# A nanobody against an ATP synthase delta/epsilon subunit

The target is an alphaproteobacterial protein containing the N-terminal domain of the ATP synthase F1 delta/epsilon subunit. Its site is a set of strands and adjoining loops, where hydrophobic side chains lie among polar and charged ones.

Target sequence: MAKHLTLKVLGSQTAVEKKNISSILAPGLAGDVEVRPDHATMIMGLRSGTVKLLPSNETIEISHSGLLKVHQNHCILSLIEQSVSDDVDENQDAKSLSQIFSEGFFS

Starting nanobody, 115 residues: QVQLQESGGGLVQPGGSLRLSCAASGSLSRFYAIGWYRQPPGKQREWVATILRNGDTEYADSVKGRFAISRDNAKNTVYLQMNDLKPEDTAVYYCNAVIFREDSWGQGTQVTVSS

Modelled complex:
Amino acid sequence: MAKHLTLKVLGSQTAVEKKNISSILAPGLAGDVEVRPDHATMIMGLRSGTVKLLPSNETIEISHSGLLKVHQNHCILSLIEQSVSDDVDENQDAKSLSQIFSEGFFS
Amino acid sequence: QVQLQESGGGLVQPGGSLRLSCAASGSLSRFYAIGWYRQPPGKQREWVATILRNGDTEYADSVKGRFAISRDNAKNTVYLQMNDLKPEDTAVYYCNAVIFREDSWGQGTQVTVSS
């Protein structure tokens, strides 16, 4: 009995659905993961890298991060894009606030 | 690095049979999938058949019922049994093994179906 997964990819210009998937190989935040048919329901964060689909041997690139939801052989991959400009400003502001709090508490 | 070596290609008449072998340099249990691809003259490489780690097999429509993929874990070898060969099956046949998100290719073996 051969069951298959479907995978809907979101976060591109158009949503894309992939069918006839026997296995999804994905770079999970807690380690590499293989999802096969009849996997328990889960939601998993993905790090940057490559998702591979079997048997087609097709790949999906994750430029920053993603979220993989699995439910009853229907999977959704949400691709998350990085905001570049805000990270630098947040790091500078966090350091400044830490310094202010340190000085203020030694009264 | 995994090394793959194909063998068993040759010249055969239409309606004939051949068995291709793909010998791996290590245990087949390392691979999530092992498959056969072919490149006909002047065309792009196309998928033929795959055996997954759990033993399930998948085939391209053009070869269903004529080709059978199998494996021998003791010999670290995957086979493609090709029956009822047709001139359009003429191609270089390549073995591919998927380790996880990365894969390895063999050098190919020529199959020629000609009267």

Residues are numbered sequentially along each chain, not by an antibody scheme. Every structure and binding effect here is a computed prediction, not a laboratory measurement. Each candidate is made from the incumbent, the best design so far, and compared with it.

## CDR1 and CDR3 on the target's strands

Binder Y32, in CDR1, rests against target L25 and E34, while binder I99, in CDR3, has no lasting contact. How does a candidate with Y32->R and I99->D bind? It is predicted to bind much as the incumbent does, so neither edit is kept. The arginine stays on L25 and forms a salt bridge with E34, and the aspartate's backbone hydrogen-bonds to target K52. Other contacts form near target N57, but packing is lost elsewhere, so gains and losses may cancel.

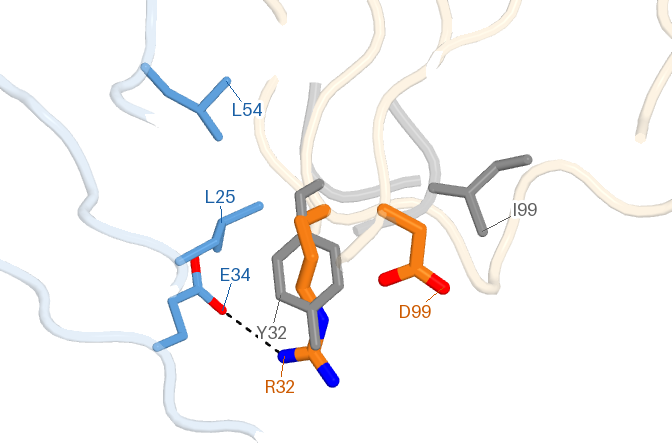
Y32->R and I99->D near target L25, E34 and L54, with old side chains in gray, new ones in orange and target residues in blue. Here and below, any dashes link polar atoms that lie close in one sampled model; only those that persist from model to model count as bonds in the text.

Binder F100, in CDR3, lies on target L25, A26, D32 and V33. Does F100->W affect binding? It doesn't appear to in the prediction, and phenylalanine stays. Tryptophan touches the same residues, which suggests that this patch accepts a larger aromatic ring without rewarding it.

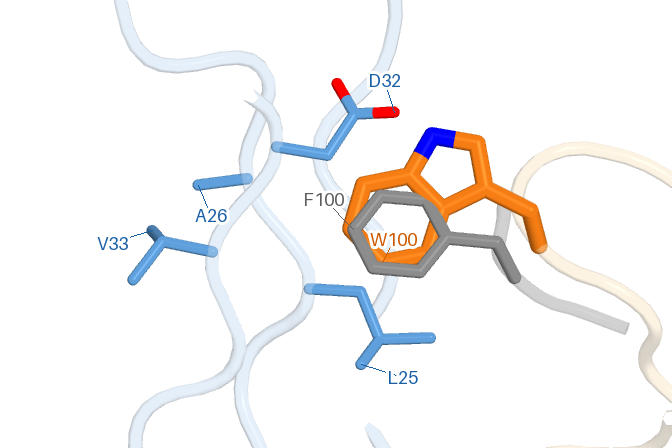
F100->W beside target L25, A26, D32 and V33.

Binder V98, also in CDR3, sits against target K52 and L54. How does V98->F stack up against the incumbent? Far behind in predicted binding. The candidate has no reliable placement on the target, so its contacts cannot be read. Plausibly, a space that suits valine is too tight for a ring.

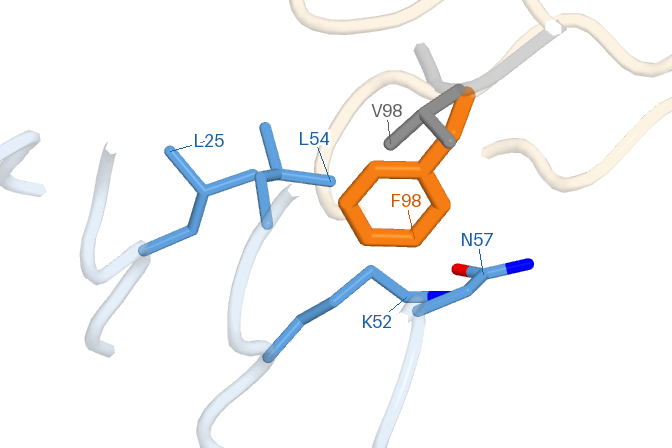
V98->F laid onto the earlier design's pose, near target L25, K52, L54 and N57.

Next to binder F100 on its patch, binder R101 touches target L25, P27 and T50, hydrogen-bonds to the T50 backbone and forms a salt bridge with target D32, though it lies near the positive target R47. With F100->N and R101->D, is predicted binding at least as good as the incumbent's? No, it falls far short, and no dependable complex emerges. Losing the ring and putting an acid near D32 could each hurt, but this pair cannot separate them.

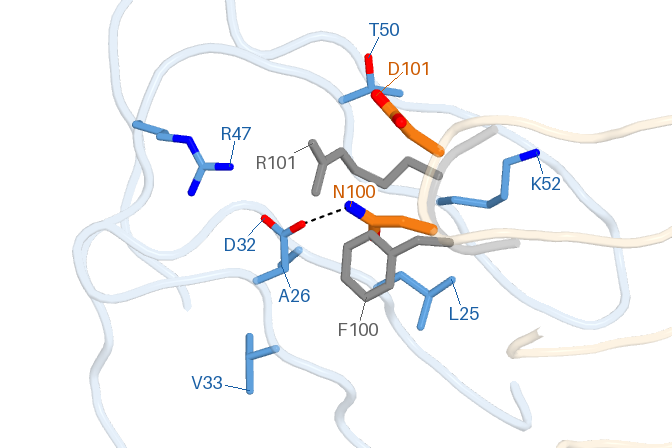
F100->N and R101->D near target L25, V33, D32 and R47.

Consider binder R101 alone, with its packing and its bridge to target D32. How does the R101->K candidate bind? About as the incumbent does, by prediction, so arginine remains. Lysine gives up those contacts and only grazes target K52. The arginine's contacts therefore seem dispensable, at least while the positive charge is retained.

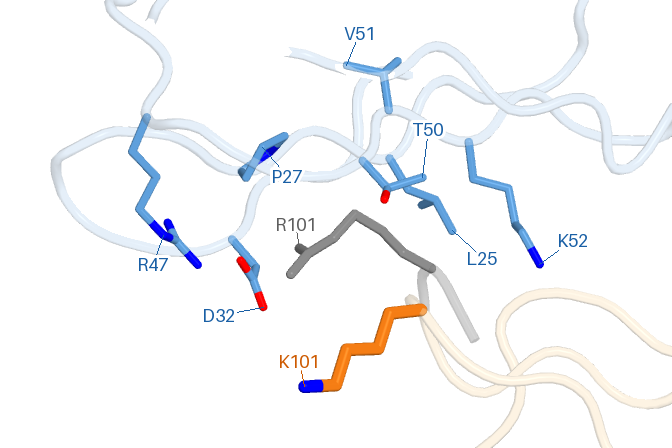
R101->K near target P27, D32, R47 and K52.

## CDR2 and the neighboring loops

Binder L52, in CDR2, leans on target L54. Does L52->F change binding? It seems to: predicted binding improves, and this candidate becomes the incumbent. The ring only brushes target S22, S23, R36 and L54, and a few packing contacts disappear elsewhere. However, binder Y32 now packs against target S23 and hydrogen-bonds to S23 and E34. The benefit may come partly from how the larger residue settles the adjacent loop.

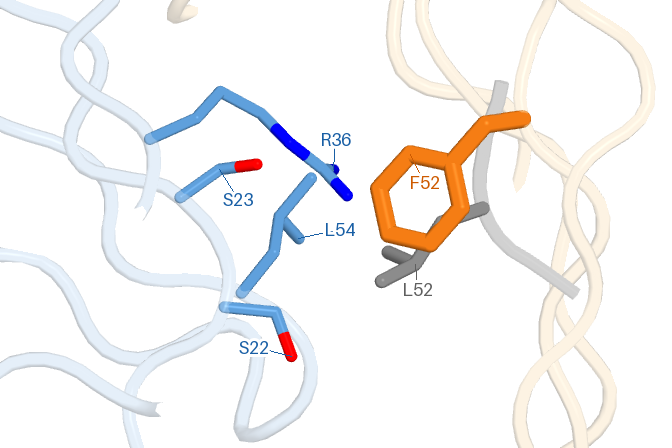
L52->F among target S22, S23, R36 and L54.

In this incumbent, binder F100 covers target L25, D32 and V33, and binder I99 still has no steady partner. Where do I99->D and F100->Y together leave the candidate? Far behind in predicted binding, without a trustworthy pose. Tyrosine keeps the ring but adds a hydroxyl, while aspartate adds a charge to the loop. Either could be responsible.

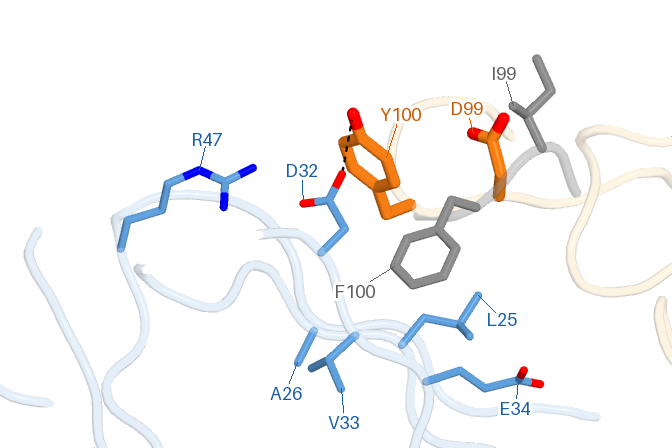
F100->Y and I99->D near target L25, D32, V33 and E34.

Binder Y32 now hydrogen-bonds to target S23 and E34 and packs against them, along with target L25 and L54. Does Y32->L meet the incumbent's standard? No, its predicted binding falls short. Of those partners leucine keeps only L25, and binder V98 loses touch with target K52. The position apparently needs a polar tip that reaches E34 as well as a body that covers L25.

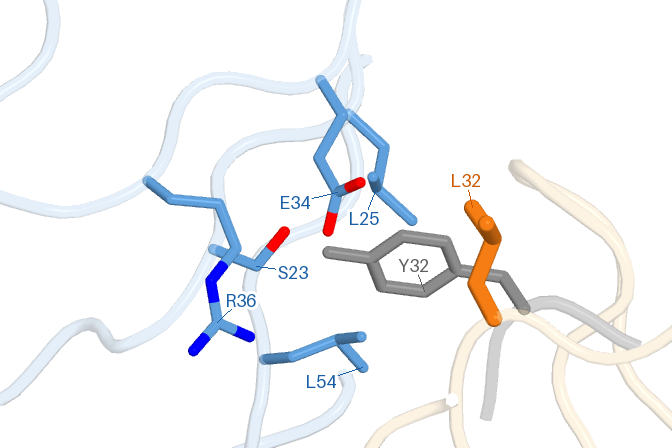
Y32->L near target S23, L25, E34 and L54.

## CDR3 and its surroundings

Binder D103, toward the end of CDR3, lies against target K52, forms a salt bridge with it and hydrogen-bonds to target N57. How does the D103->T candidate bind? It is predicted to bind far more weakly than the incumbent, and its position on the target is uncertain. Threonine can hydrogen-bond but is uncharged, so losing the pairing with the lysine is the likely cost.

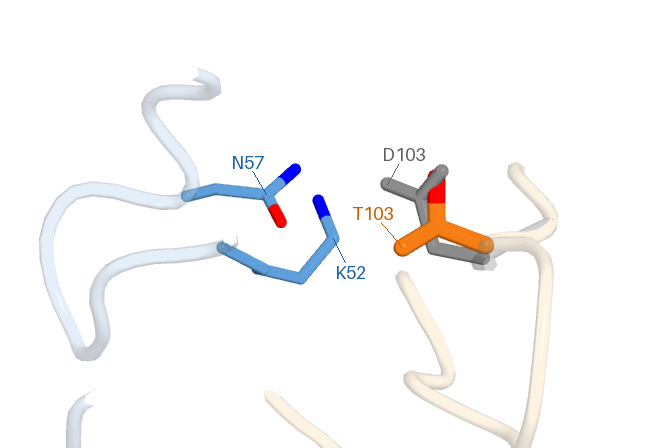
D103->T laid onto the earlier design's pose, beside target K52 and N57.

Binder I99 holds no steady contact with the target. Does I99->D on its own make a difference? It seems to: predicted binding weakens greatly, and no reliable pose is found. Contacts don't explain this, though the isoleucine may support the loop's shape in this design. The result also means that tyrosine cannot be blamed for the earlier pairing of this edit with F100->Y.

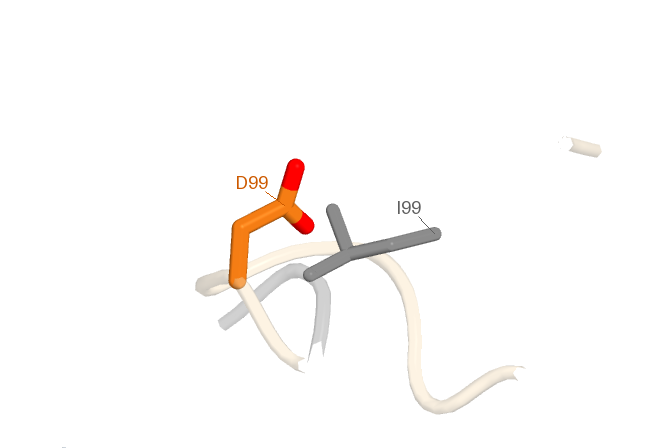
I99->D, with no target residue close enough to be drawn.

Return to binder F100, on target L25, D32 and V33. How does F100->R compare with the incumbent? It comes in behind on predicted binding. Arginine makes a salt bridge with D32 but gives up the packing on L25 and V33. A charge pair here seems a poor exchange for covering hydrophobic surface.

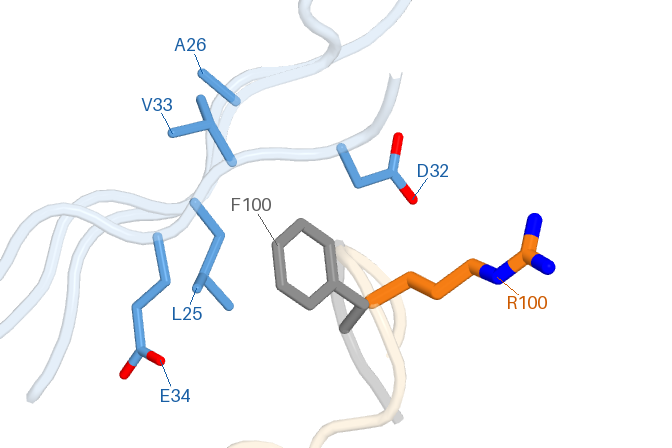
F100->R near target L25, D32 and V33.

Binder Y32 still has its hydrogen bonds to target S23 and E34, and binder I99 still lacks a partner. Now that the binder carries F52, do Y32->R and I99->D at least match the incumbent? Yes, and they surpass it in predicted binding, so both are carried forward. Arginine packs on target L25 and E34 and forms a salt bridge with E34, while aspartate merely skims L25. Binder F52 gains packing on target S22 and binder F100 on E34, as binder R101 leaves target L25, A26 and P27.

The salt bridge is an attractive explanation, but arginine is never tested alone, and the same bridge brings no net gain in the starting design. The pair's value evidently depends on the residues around it.

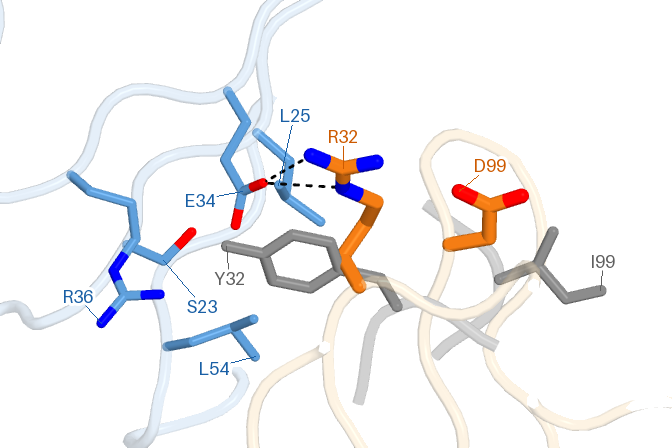
Y32->R and I99->D near target S23, L25, E34 and L54.

## CDR2 beside target R36

Binder N54, in CDR2, makes only glancing contact with target R36. How does the N54->S candidate bind? Much as the incumbent does, according to the prediction, and the edit is not kept. Serine has no lasting contact with the target, suggesting that the asparagine's light touch contributes little.

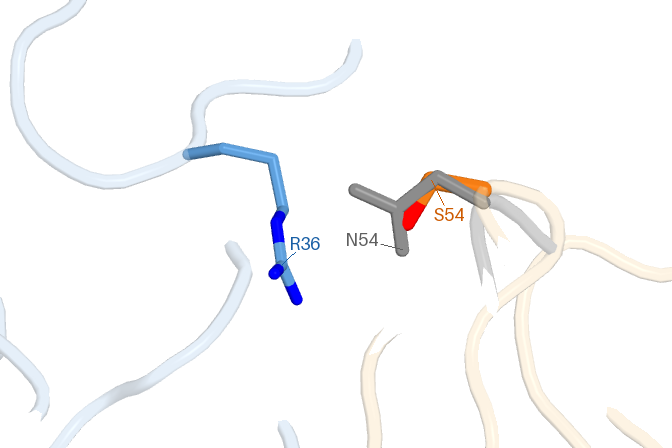
N54->S near target R36.

Take the same binder N54, at the fringe of target R36. Does N54->E alter binding? It seems to: predicted binding improves, making this the new incumbent. Glutamate forms a salt bridge with R36, although it also approaches the negative target E34. Its reach and charge probably supply an attraction that neither neutral side chain offers, enough to outweigh the repulsion.

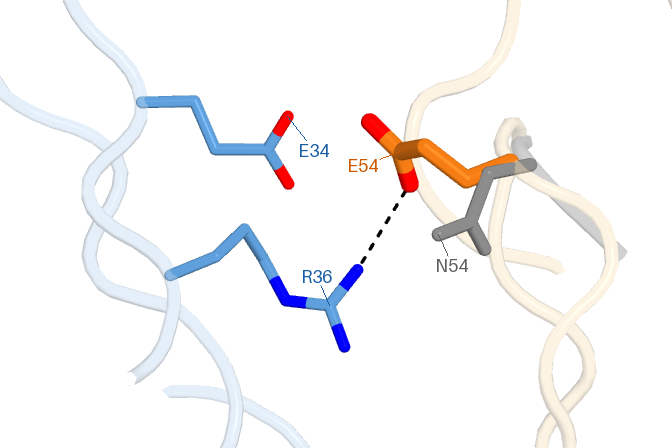
N54->E near target E34 and R36.

## The contacts of CDR3 and CDR2

Binder F100 now spans target L25, D32, V33 and E34. How does F100->I stack up? Far behind the incumbent in predicted binding. Isoleucine touches target L25, A26 and D32 but misses V33 and E34, and binder F52 comes away from target L54. Being hydrophobic is apparently not enough without the breadth of a ring.

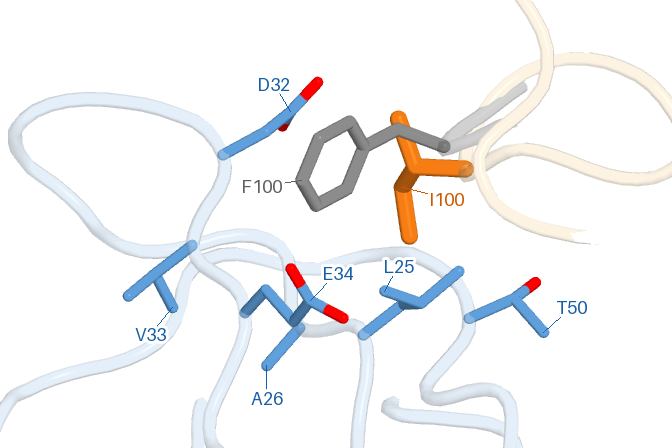
F100->I near target L25, A26, D32, V33 and E34.

Binder D103 retains its salt bridge with target K52. Does D103->Y hold up to the incumbent? No, predicted binding falls far short. Tyrosine only grazes K52. New hydrogen bonds join the backbones of binder D99 and F100 to that lysine residue, and binder Y37 to target N57, but they do not appear to compensate. As with threonine, the missing negative charge is the probable cause.

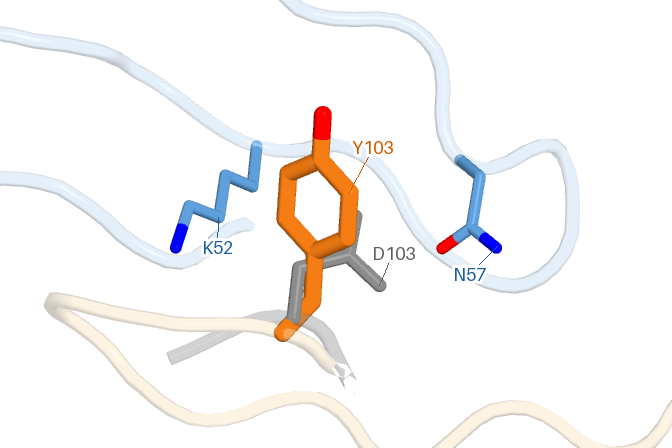
D103->Y beside target K52 and N57.

With binder F100 still across target L25, D32, V33 and E34, how does an F100->L candidate bind? Far more weakly than the incumbent, the prediction says. Leucine contacts target L25, A26, P27 and D32, and its backbone hydrogen-bonds to target K52, but V33 and E34 are left behind. The bridge from binder D103 to K52 also goes, as do contacts of binder F52 and E58. This suggests that the ring helps hold the wider interface in place.

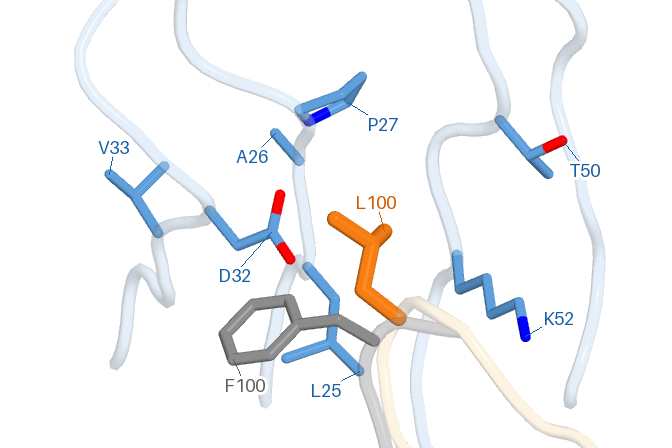
F100->L near target L25, P27, D32, V33 and K52.

Binder D56, in CDR2, forms a salt bridge with target R36, while binder F100 covers its usual patch. Do D56->Q and F100->K affect binding? They seem to: predicted binding weakens sharply. Glutamine just skirts target S22 and R36, lysine scarcely reaches target L25 and D32, and binder V98 loses target L54. A salt bridge and a ring disappear together, so the cost cannot be assigned to either edit.

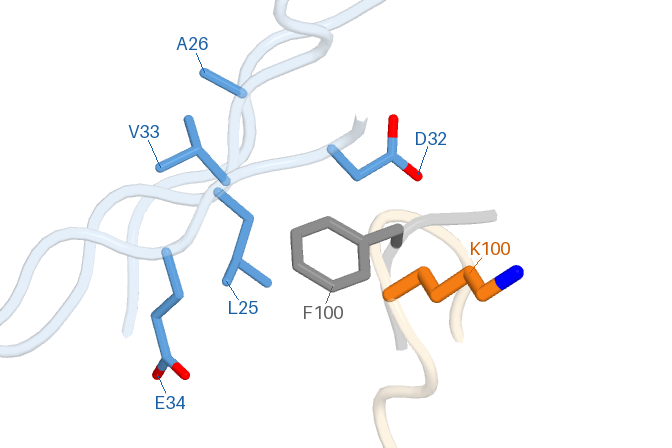
F100->K near target L25, D32, V33 and E34.

## The complex as a whole

The best design overall carries Y32->R, L52->F, N54->E and I99->D. It is predicted to bind far better than the starting nanobody, and its interface is modelled with confidence.

Final sequence: QVQLQESGGGLVQPGGSLRLSCAASGSLSRFRAIGWYRQPPGKQREWVATIFREGDTEYADSVKGRFAISRDNAKNTVYLQMNDLKPEDTAVYYCNAVDFREDSWGQGTQVTVSS

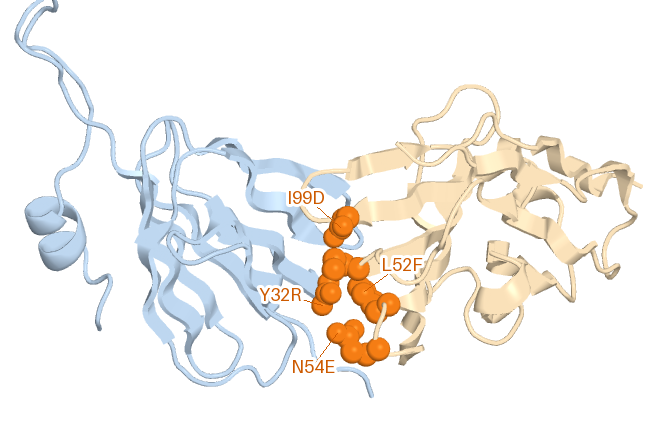
The whole final complex, with the target in pale blue, the binder in pale orange and the side chains that differ from the start as orange spheres.

What, then, does this target want? The predictions favor an aromatic ring at binder position 100, over target L25 and V33, with phenylalanine and tryptophan about equal where compared. They favor another ring at binder 52, near target S22, R36 and L54, and compact valine at binder 98, against target K52 and L54.

Around this packing, they favor complementary charges: aspartate at binder 103 for target K52, and glutamate at binder 54 for target R36. Binder D56 also pairs with R36, though its contribution is not isolated. Binder 32 does best with a long, polar-tipped side chain that covers target L25 and reaches E34, with arginine favored in the company of binder F52 and D99. Binder 101 tolerates either arginine or lysine.

The predictions argue against aliphatic or charged replacements at binder 100, a bulky ring at 98, leucine at 32 and loss of the acid at 103. They also warn against aspartate at binder 99 without the accompanying arginine at 32.